# An antibody Fv interface with copper resistance protein C

## The starting interface

The starting design is an antibody Fv that sits across several loops, short strands and a small helix of copper resistance protein C from Gammaproteobacteria. All structures and binding outcomes are computed predictions, untested by experiment.

Target sequence: MHIKSLVFLVVLSLALGSRAYAHAVITHTTLQKTPPAAHQPAQVSLFFNSDIETSLSTIELVSKGDLKQPVQFRLGQKRGEILVELPPLPPGEYALQYKVFAADGHLTEDIIRFSIKE

Starting design: VH: EVQLVQSGAEVKKPGASVKVSCKASGYSITSGAVHWVRQAPGQGLEWIGGIIPRYGVTKYRQKFQGRVTMTADTSTSTVYMELSSLRSEDTAVYYCARRGPSRGGGYTIRAFAVWGQGTLVTVSS VL: DVQVTQSPSSLSASVGDRVTITCRSSQSFPKDYSVYAFSWYLHKPGKAPQLLIYEASNRASGVPDRFSGSGSGTDFTLTISSLQPEDFATYYCMQTYNPLMTFGQGTKVEIK

The predicted pose of the binder on its target:
Amino acid sequence: MHIKSLVFLVVLSLALGSRAYAHAVITHTTLQKTPPAAHQPAQVSLFFNSDIETSLSTIELVSKGDLKQPVQFRLGQKRGEILVELPPLPPGEYALQYKVFAADGHLTEDIIRFSIKE
Amino acid sequence: EVQLVQSGAEVKKPGASVKVSCKASGYSITSGAVHWVRQAPGQGLEWIGGIIPRYGVTKYRQKFQGRVTMTADTSTSTVYMELSSLRSEDTAVYYCARRGPSRGGGYTIRAFAVWGQGTLVTVSS
Amino acid sequence: DVQVTQSPSSLSASVGDRVTITCRSSQSFPKDYSVYAFSWYLHKPGKAPQLLIYEASNRASGVPDRFSGSGSGTDFTLTISSLQPEDFATYYCMQTYNPLMTFGQGTKVEIK
Repeated sequence: MHIKSLVFLVVLSLALGSRAYAHAVITHTTLQKTPPAAHQPAQVSLFFNSDIETSLSTIELVSKGDLKQPVQFRLGQKRGEILVELPPLPPGEYALQYKVFAADGHLTEDIIRFSIKE
Repeated sequence: EVQLVQSGAEVKKPGASVKVSCKASGYSITSGAVHWVRQAPGQGLEWIGGIIPRYGVTKYRQKFQGRVTMTADTSTSTVYMELSSLRSEDTAVYYCARRGPSRGGGYTIRAFAVWGQGTLVTVSS
Repeated sequence: DVQVTQSPSSLSASVGDRVTITCRSSQSFPKDYSVYAFSWYLHKPGKAPQLLIYEASNRASGVPDRFSGSGSGTDFTLTISSLQPEDFATYYCMQTYNPLMTFGQGTKVEIK
């Protein structure tokens, strides 16, 4: 990281790296490409641009009526990937609400809405 | 150069509380979580919980929920763990620990590379 | 819910012996990533735990090369190729793959 990062290449990559380590930002999810099927358990990937302090982070499923329940999650196969386990759910509108901490201690809170079709 | 230095040993009676400090040097405690681990005599290592000092956010293993409180004073680079309603089973060496080192690109190894020296808490009548 | 079980719980060995300690997780992890959340520690009475192996197989700074780690999925192994008198200690594995951090129960290695 040091000398190669200090080579003038590409000092731009240092700036991007600095922003990346400051906050854990979702880069993409599998919710859009492979939405959960109705009445089936599902595994959803959330991809972050940095490592997550999983032991201190929380993820909740939000259902109609602002009903919140914790969901199980763990590390995924790729760096920055968090696997969320969804229970079987009827068709409807849902969200994943998360409060995650990057390894450097910065908080990211956000909500990701999705729907389950018949 | 990165160090975690803990407060000295304590002797307490059942029902009392104890507050152990963990002071960071060589870095700022706002740059990551601090975790607490204990070892009772004849027992293994047991994770108690952790704190994110930048926000004061804590999470505790269920067994300690309601009896443990972790706090941070970022101005002195110190975190604290307080355990209340002490019982003889709480006799243990208490350690603070941190993950590290950073691998770059926003990633840090998932192992405790830095440990405090430990604080013996003895609970006896 | 993830439990990590070490084996054996204790052993006695002579200087120069090859020692093998295993950890087994109660939950199967994705093989490509299970190694990133698995580590080994050495703990002696009166001292802080010391990181030996991180990411299943990488030695931490200052750890002698007689210590090695391997494994993936549910099974992980720490090997000491030639036991030395200073290796008398209790050894712990730890996983952080799921949100809760879990240590194995420890393996006490006694030098005869």

Binder residues carry H: (heavy chain) or L: (light chain), and target residues have no prefix. Numbering is sequential along each chain and follows no antibody scheme.

In CDR-H2, H:Ile52, H:Tyr55 and H:Val57 gather around the target's Phe101. In CDR-H3, H:Arg99 forms salt bridges with Asp51 and Glu53, and H:Arg110 also pairs with Asp51. The light chain lies along the stretch from Phe73 to Arg79. Each variant is built on the running best, initially this design.

## CDR-H2 and the light-chain loops

The edit H:Y55L replaces a CDR-H2 tyrosine that rests against Phe101, His106 and Leu107 and hydrogen-bonds to the Leu107 backbone. Judged against the running best, it confers diminished predicted binding. No reliable pose emerges. Leucine remains hydrophobic but lacks the ring and hydroxyl, which probably suit this strand surface.

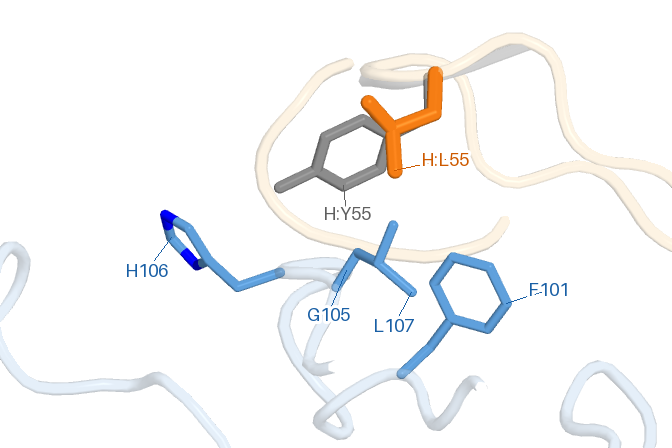
H:Y55L beside target Phe101, Gly105, His106 and Leu107, with the old side chain gray, the new one orange and target residues blue. In every panel, a dashed line is a polar contact in that particular model; the text counts only contacts that most of the models share.

In CDR-L1, L:A37Y enlarges an alanine that only grazes Leu75. With this edit engineered in, the target is expected to find the binder a looser partner. The complex cannot be modelled with confidence, and there may be too little room here for an aromatic ring.

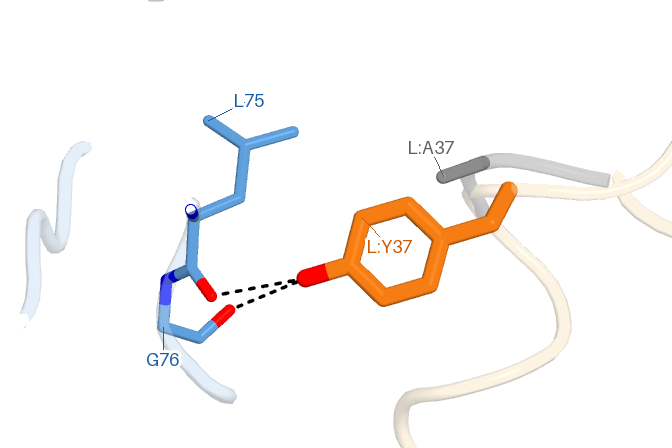
L:A37Y near target Leu75 and Gly76.

In the same loop, L:Y33N replaces a ring lying against Gly76 and Gln77. Provided this edit is present, the binder's predicted hold stays about the same, and the running best is retained. L:Asn33 contacts Gln77 and hydrogen-bonds to its backbone, which plausibly offsets the lost ring packing.

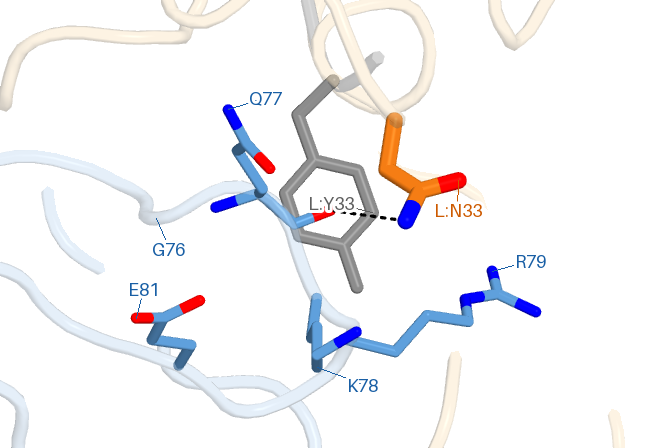
L:Y33N with target Gly76, Gln77, Lys78 and Arg79.

The edit H:Y55W puts a larger aromatic in place of the tyrosine that meets Phe101, His106 and Leu107. In terms of predicted binding, it is a step backward from the running best. The variant's placement is uncertain. Since leucine and tryptophan both fall short, the site seems to need tyrosine's particular shape and hydroxyl more than hydrophobic bulk.

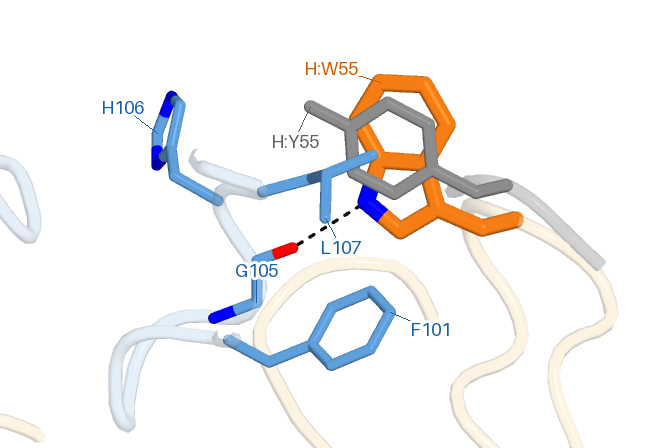
H:Y55W beside target Phe101, Gly105, His106 and Leu107.

In CDR-L3, L:P99G removes a proline ring that leans on Phe73. The prediction makes this edit a loser for binding. No dependable arrangement of the complex is found. Glycine probably both gives up the nonpolar contact and frees a backbone that proline restrains.

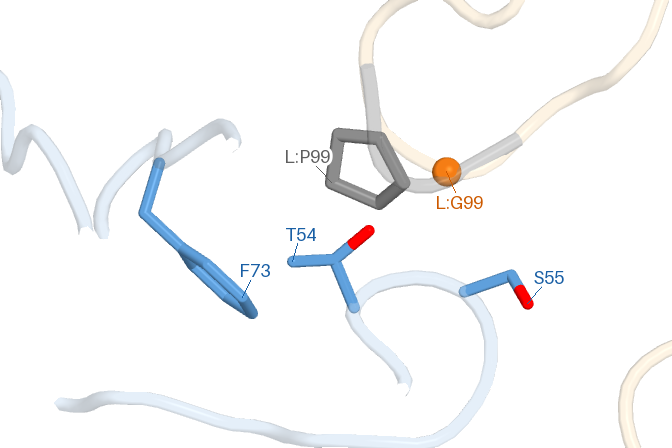
L:P99G near target Thr54, Ser55 and Phe73.

The edit H:R54Y exchanges a CDR-H2 arginine that lies against His106. Judged against the running best, it confers essentially no change in modelled binding and is not kept. H:Tyr54 makes no lasting contact, while L:Tyr33 gains one with Arg74. The arginine's contact with His106 appears dispensable.

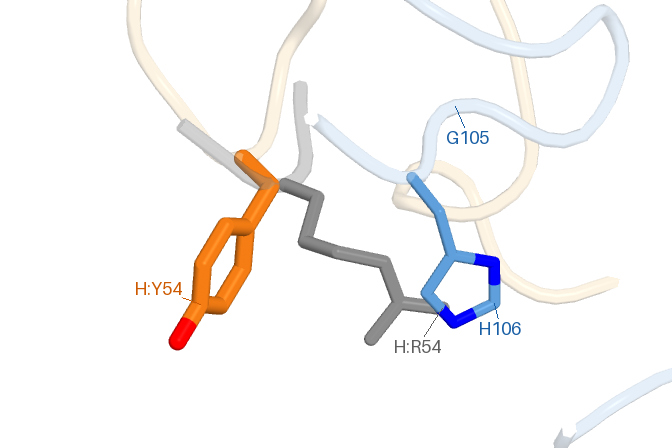
H:R54Y near target Gly105 and His106.

With L:P99E, a charged, flexible side chain replaces the proline on Phe73. If the binder carries this edit, the target is predicted to find it a looser partner. The pose is too uncertain to assign contacts. Together with the glycine variant, this suggests that proline's rigid, nonpolar ring matters, and that simply having a side chain is not enough.

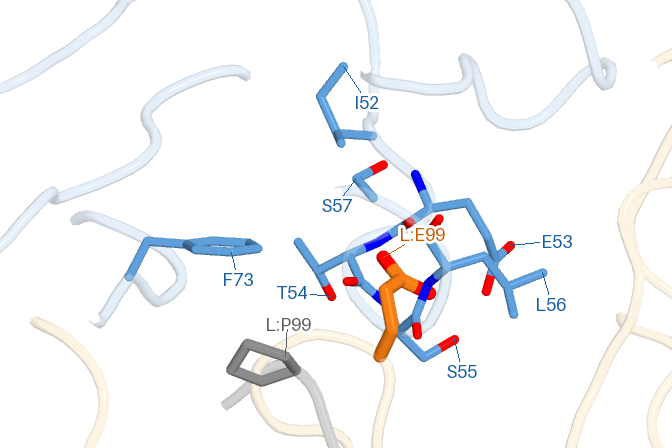
L:P99E laid onto the earlier design's pose, with target Glu53, Thr54, Ser55 and Phe73 among the residues drawn.

## The acidic loops

In CDR-H3, H:R99Y removes the arginine that pairs with Asp51 and Glu53. With this edit present, the computed hold on the target is about level, and the arginine stays. H:Tyr99 merely brushes Glu53, H:His35 loses its hydrogen bond to Glu53, and H:Ile52 leaves Gly105. Meanwhile H:Thr108 gains a backbone hydrogen bond to Asp51 and contact with Ala103, which may compensate.

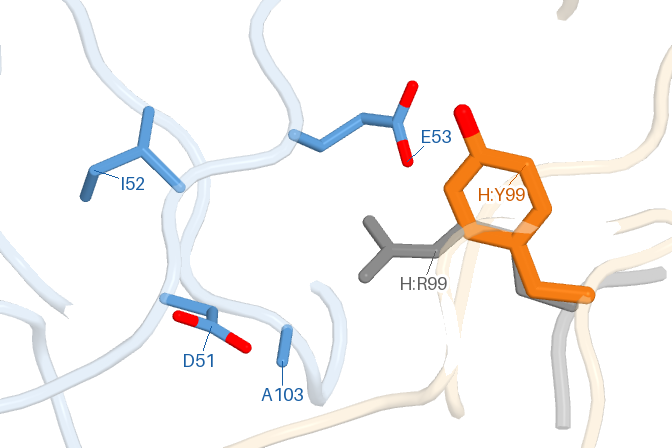
H:R99Y with target Asp51, Ile52, Glu53 and Ala103.

The CDR-H1 edit H:G32K adds a positive charge where glycine skims Ala103, Asp104 and Gly105. For predicted binding, it is neither a gain nor a loss, and it is set aside. H:Lys32 hardly reaches Asp104. H:Gly106 gains a backbone hydrogen bond to Ser50, but H:Arg99 and H:Arg110 lose their salt bridges to Asp51, and H:Ala33 parts from Glu53. Placing opposite charges near each other evidently does not ensure that they pair.

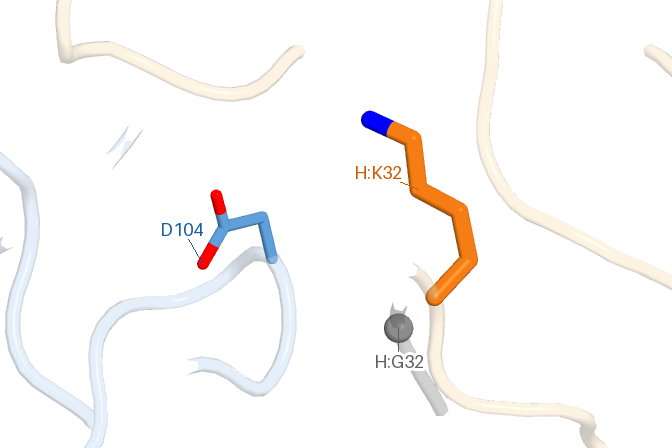
H:G32K near target Asp104, with the old binder laid onto the new pose.

## The Phe101 patch and the periphery

In CDR-H2, H:V57T swaps a methyl for a hydroxyl on a valine that touches Phe101. This edit is a predicted winner for binding, and the variant becomes the running best. H:Thr57 still touches Phe101, so the contacts do not explain the gain. Threonine may keep valine's branched shape while better suiting a partly exposed position.

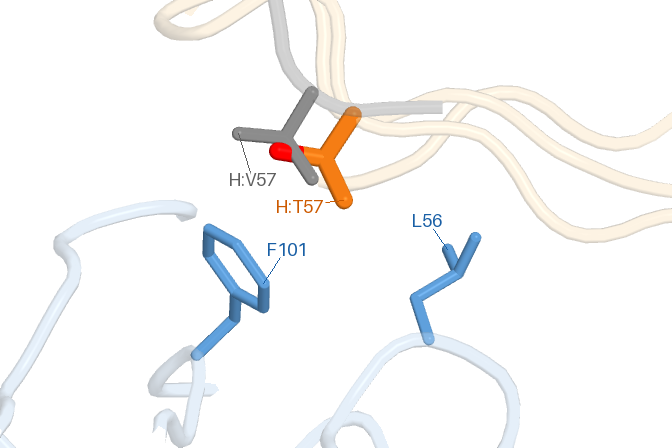
H:V57T beside target Leu56 and Phe101.

The edit L:S34G trims a CDR-L1 serine that has no persistent target contact. Judged against the running best, it leaves predicted binding about unchanged and is not carried forward. Glycine also stays clear of the target, consistent with a position that contributes little.

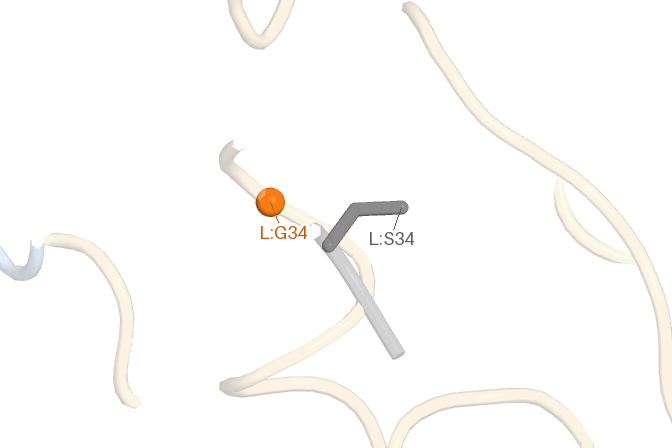
L:S34G, with no target residue close enough to draw.

With H:R54N, a short, neutral side chain replaces the arginine on His106. If this edit is introduced, the target is expected to find the binder much the same partner, so the arginine remains. H:Asn54 does not settle against the target. As tyrosine is also tolerated, neither the charge nor the His106 contact seems essential.

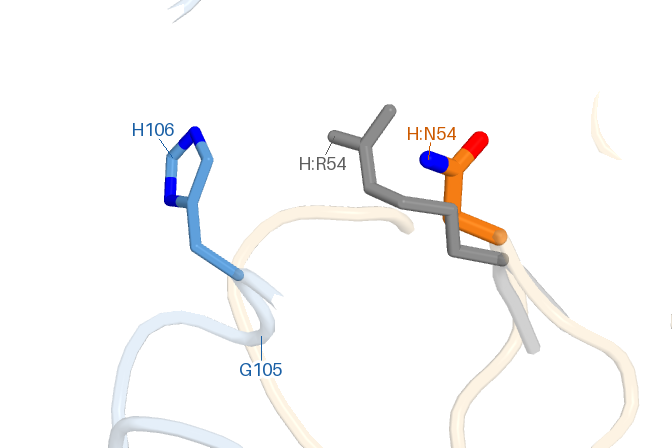
H:R54N near target Gly105 and His106.

In CDR-H3, H:P101S replaces a proline that has no stable contact with the target. Provided this edit is present, the binder's hold is predicted to tighten, and it joins H:V57T in the running best. Serine makes no stable contact either. However, H:Thr108 now meets Ala103, while H:Gly106 loses its backbone hydrogen bond with Asp51 and H:Tyr107 leaves Ser50 and Asp51. The benefit is probably indirect, with the loop settling differently once proline's constraint is lifted.

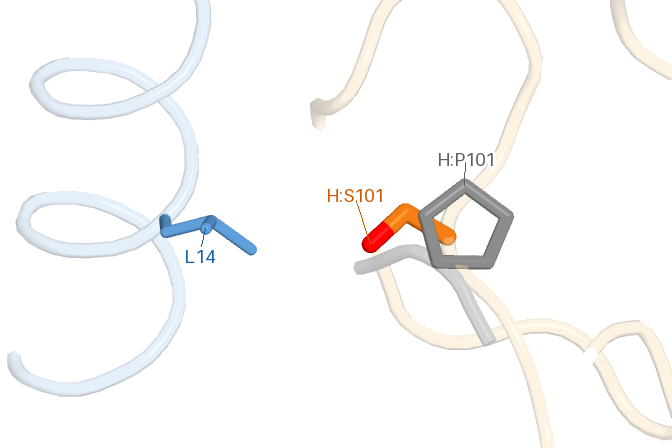
H:P101S with target Leu14, the old binder laid onto the new pose.

## The short helix and the neighboring strand

The CDR-H2 edit H:G50F installs a ring where glycine lightly touches Leu56 of the target's helix. In terms of predicted binding, it is a large step backward from the running best. H:Phe50 does press against Leu56, but the pose shifts. H:Ala33 and H:His35 lose Glu53, and framework H:Trp47 loses Ser55. New contacts form from H:Thr108 to Asp104 and from L:Asn98 to Glu53 and Thr54. The ring likely acts as a wedge where glycine allows a close approach.

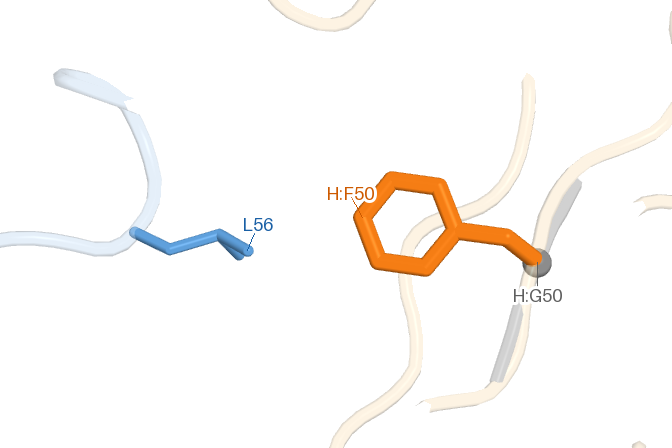
H:G50F beside target Leu56, with the old binder laid onto the new pose.

In CDR-L3, L:Y97G replaces a tyrosine that lies against Arg74, hydrogen-bonds to it, and pairs backbone to backbone with Leu75. The prediction makes this edit a winner for binding, and it is kept. L:Gly97 retains the Leu75 bond without the Arg74 contacts, and L:Pro99 gains packing against Thr54. Less bulk or greater backbone freedom may let the loop sit closer to the helix.

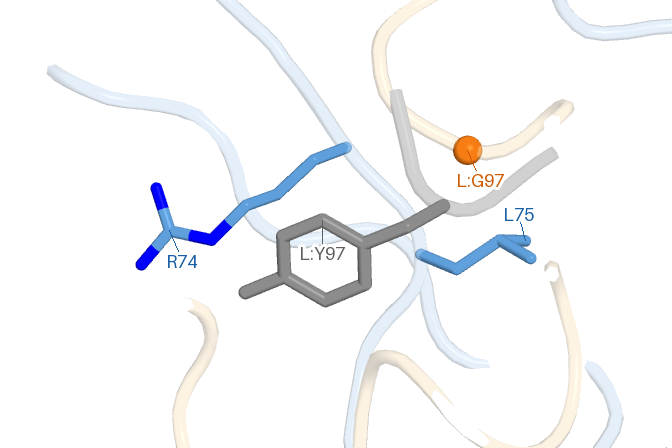
L:Y97G beside target Arg74 and Leu75.

## The whole interface

The overall best design is H:V57T+H:P101S+L:Y97G. Its predicted binding is far better than that of the starting design, and its interface is modelled with confidence.

Final design: VH: EVQLVQSGAEVKKPGASVKVSCKASGYSITSGAVHWVRQAPGQGLEWIGGIIPRYGTTKYRQKFQGRVTMTADTSTSTVYMELSSLRSEDTAVYYCARRGSSRGGGYTIRAFAVWGQGTLVTVSS VL: DVQVTQSPSSLSASVGDRVTITCRSSQSFPKDYSVYAFSWYLHKPGKAPQLLIYEASNRASGVPDRFSGSGSGTDFTLTISSLQPEDFATYYCMQTGNPLMTFGQGTKVEIK

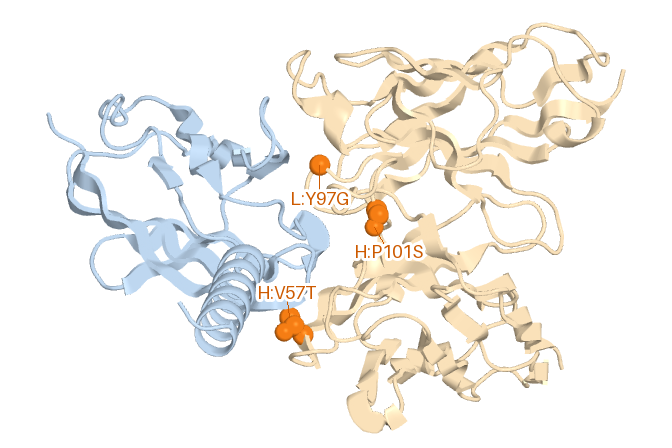
The final complex, with the target pale blue, the binder pale orange and the side chains that differ from the start as orange spheres.

## What the target wants from a binder

The predictions favor tyrosine at H:55, covering Phe101, His106 and Leu107 and bonding to the Leu107 backbone, with H:Ile52 and a threonine at H:57 alongside. In CDR-L3 they favor proline at L:99, against Phe73 and Thr54, and glycine at L:97, which keeps the backbone bond to Leu75. Serine is preferred to proline at H:101, probably for loop shape.

Complementary charges complete the modelled interface: H:Arg99 and H:Arg110 face the acidic loop around Asp51, and L:Glu55 pairs with Arg79. Of these, only H:Arg99 is varied, and it tolerates tyrosine. Positions H:32, H:54, L:33 and L:34 also accept the edits tried, without predicted gain.

The predictions disfavor leucine or tryptophan at H:55, glycine or glutamate at L:99, and an aromatic ring in place of L:Ala37 or, above all, H:Gly50.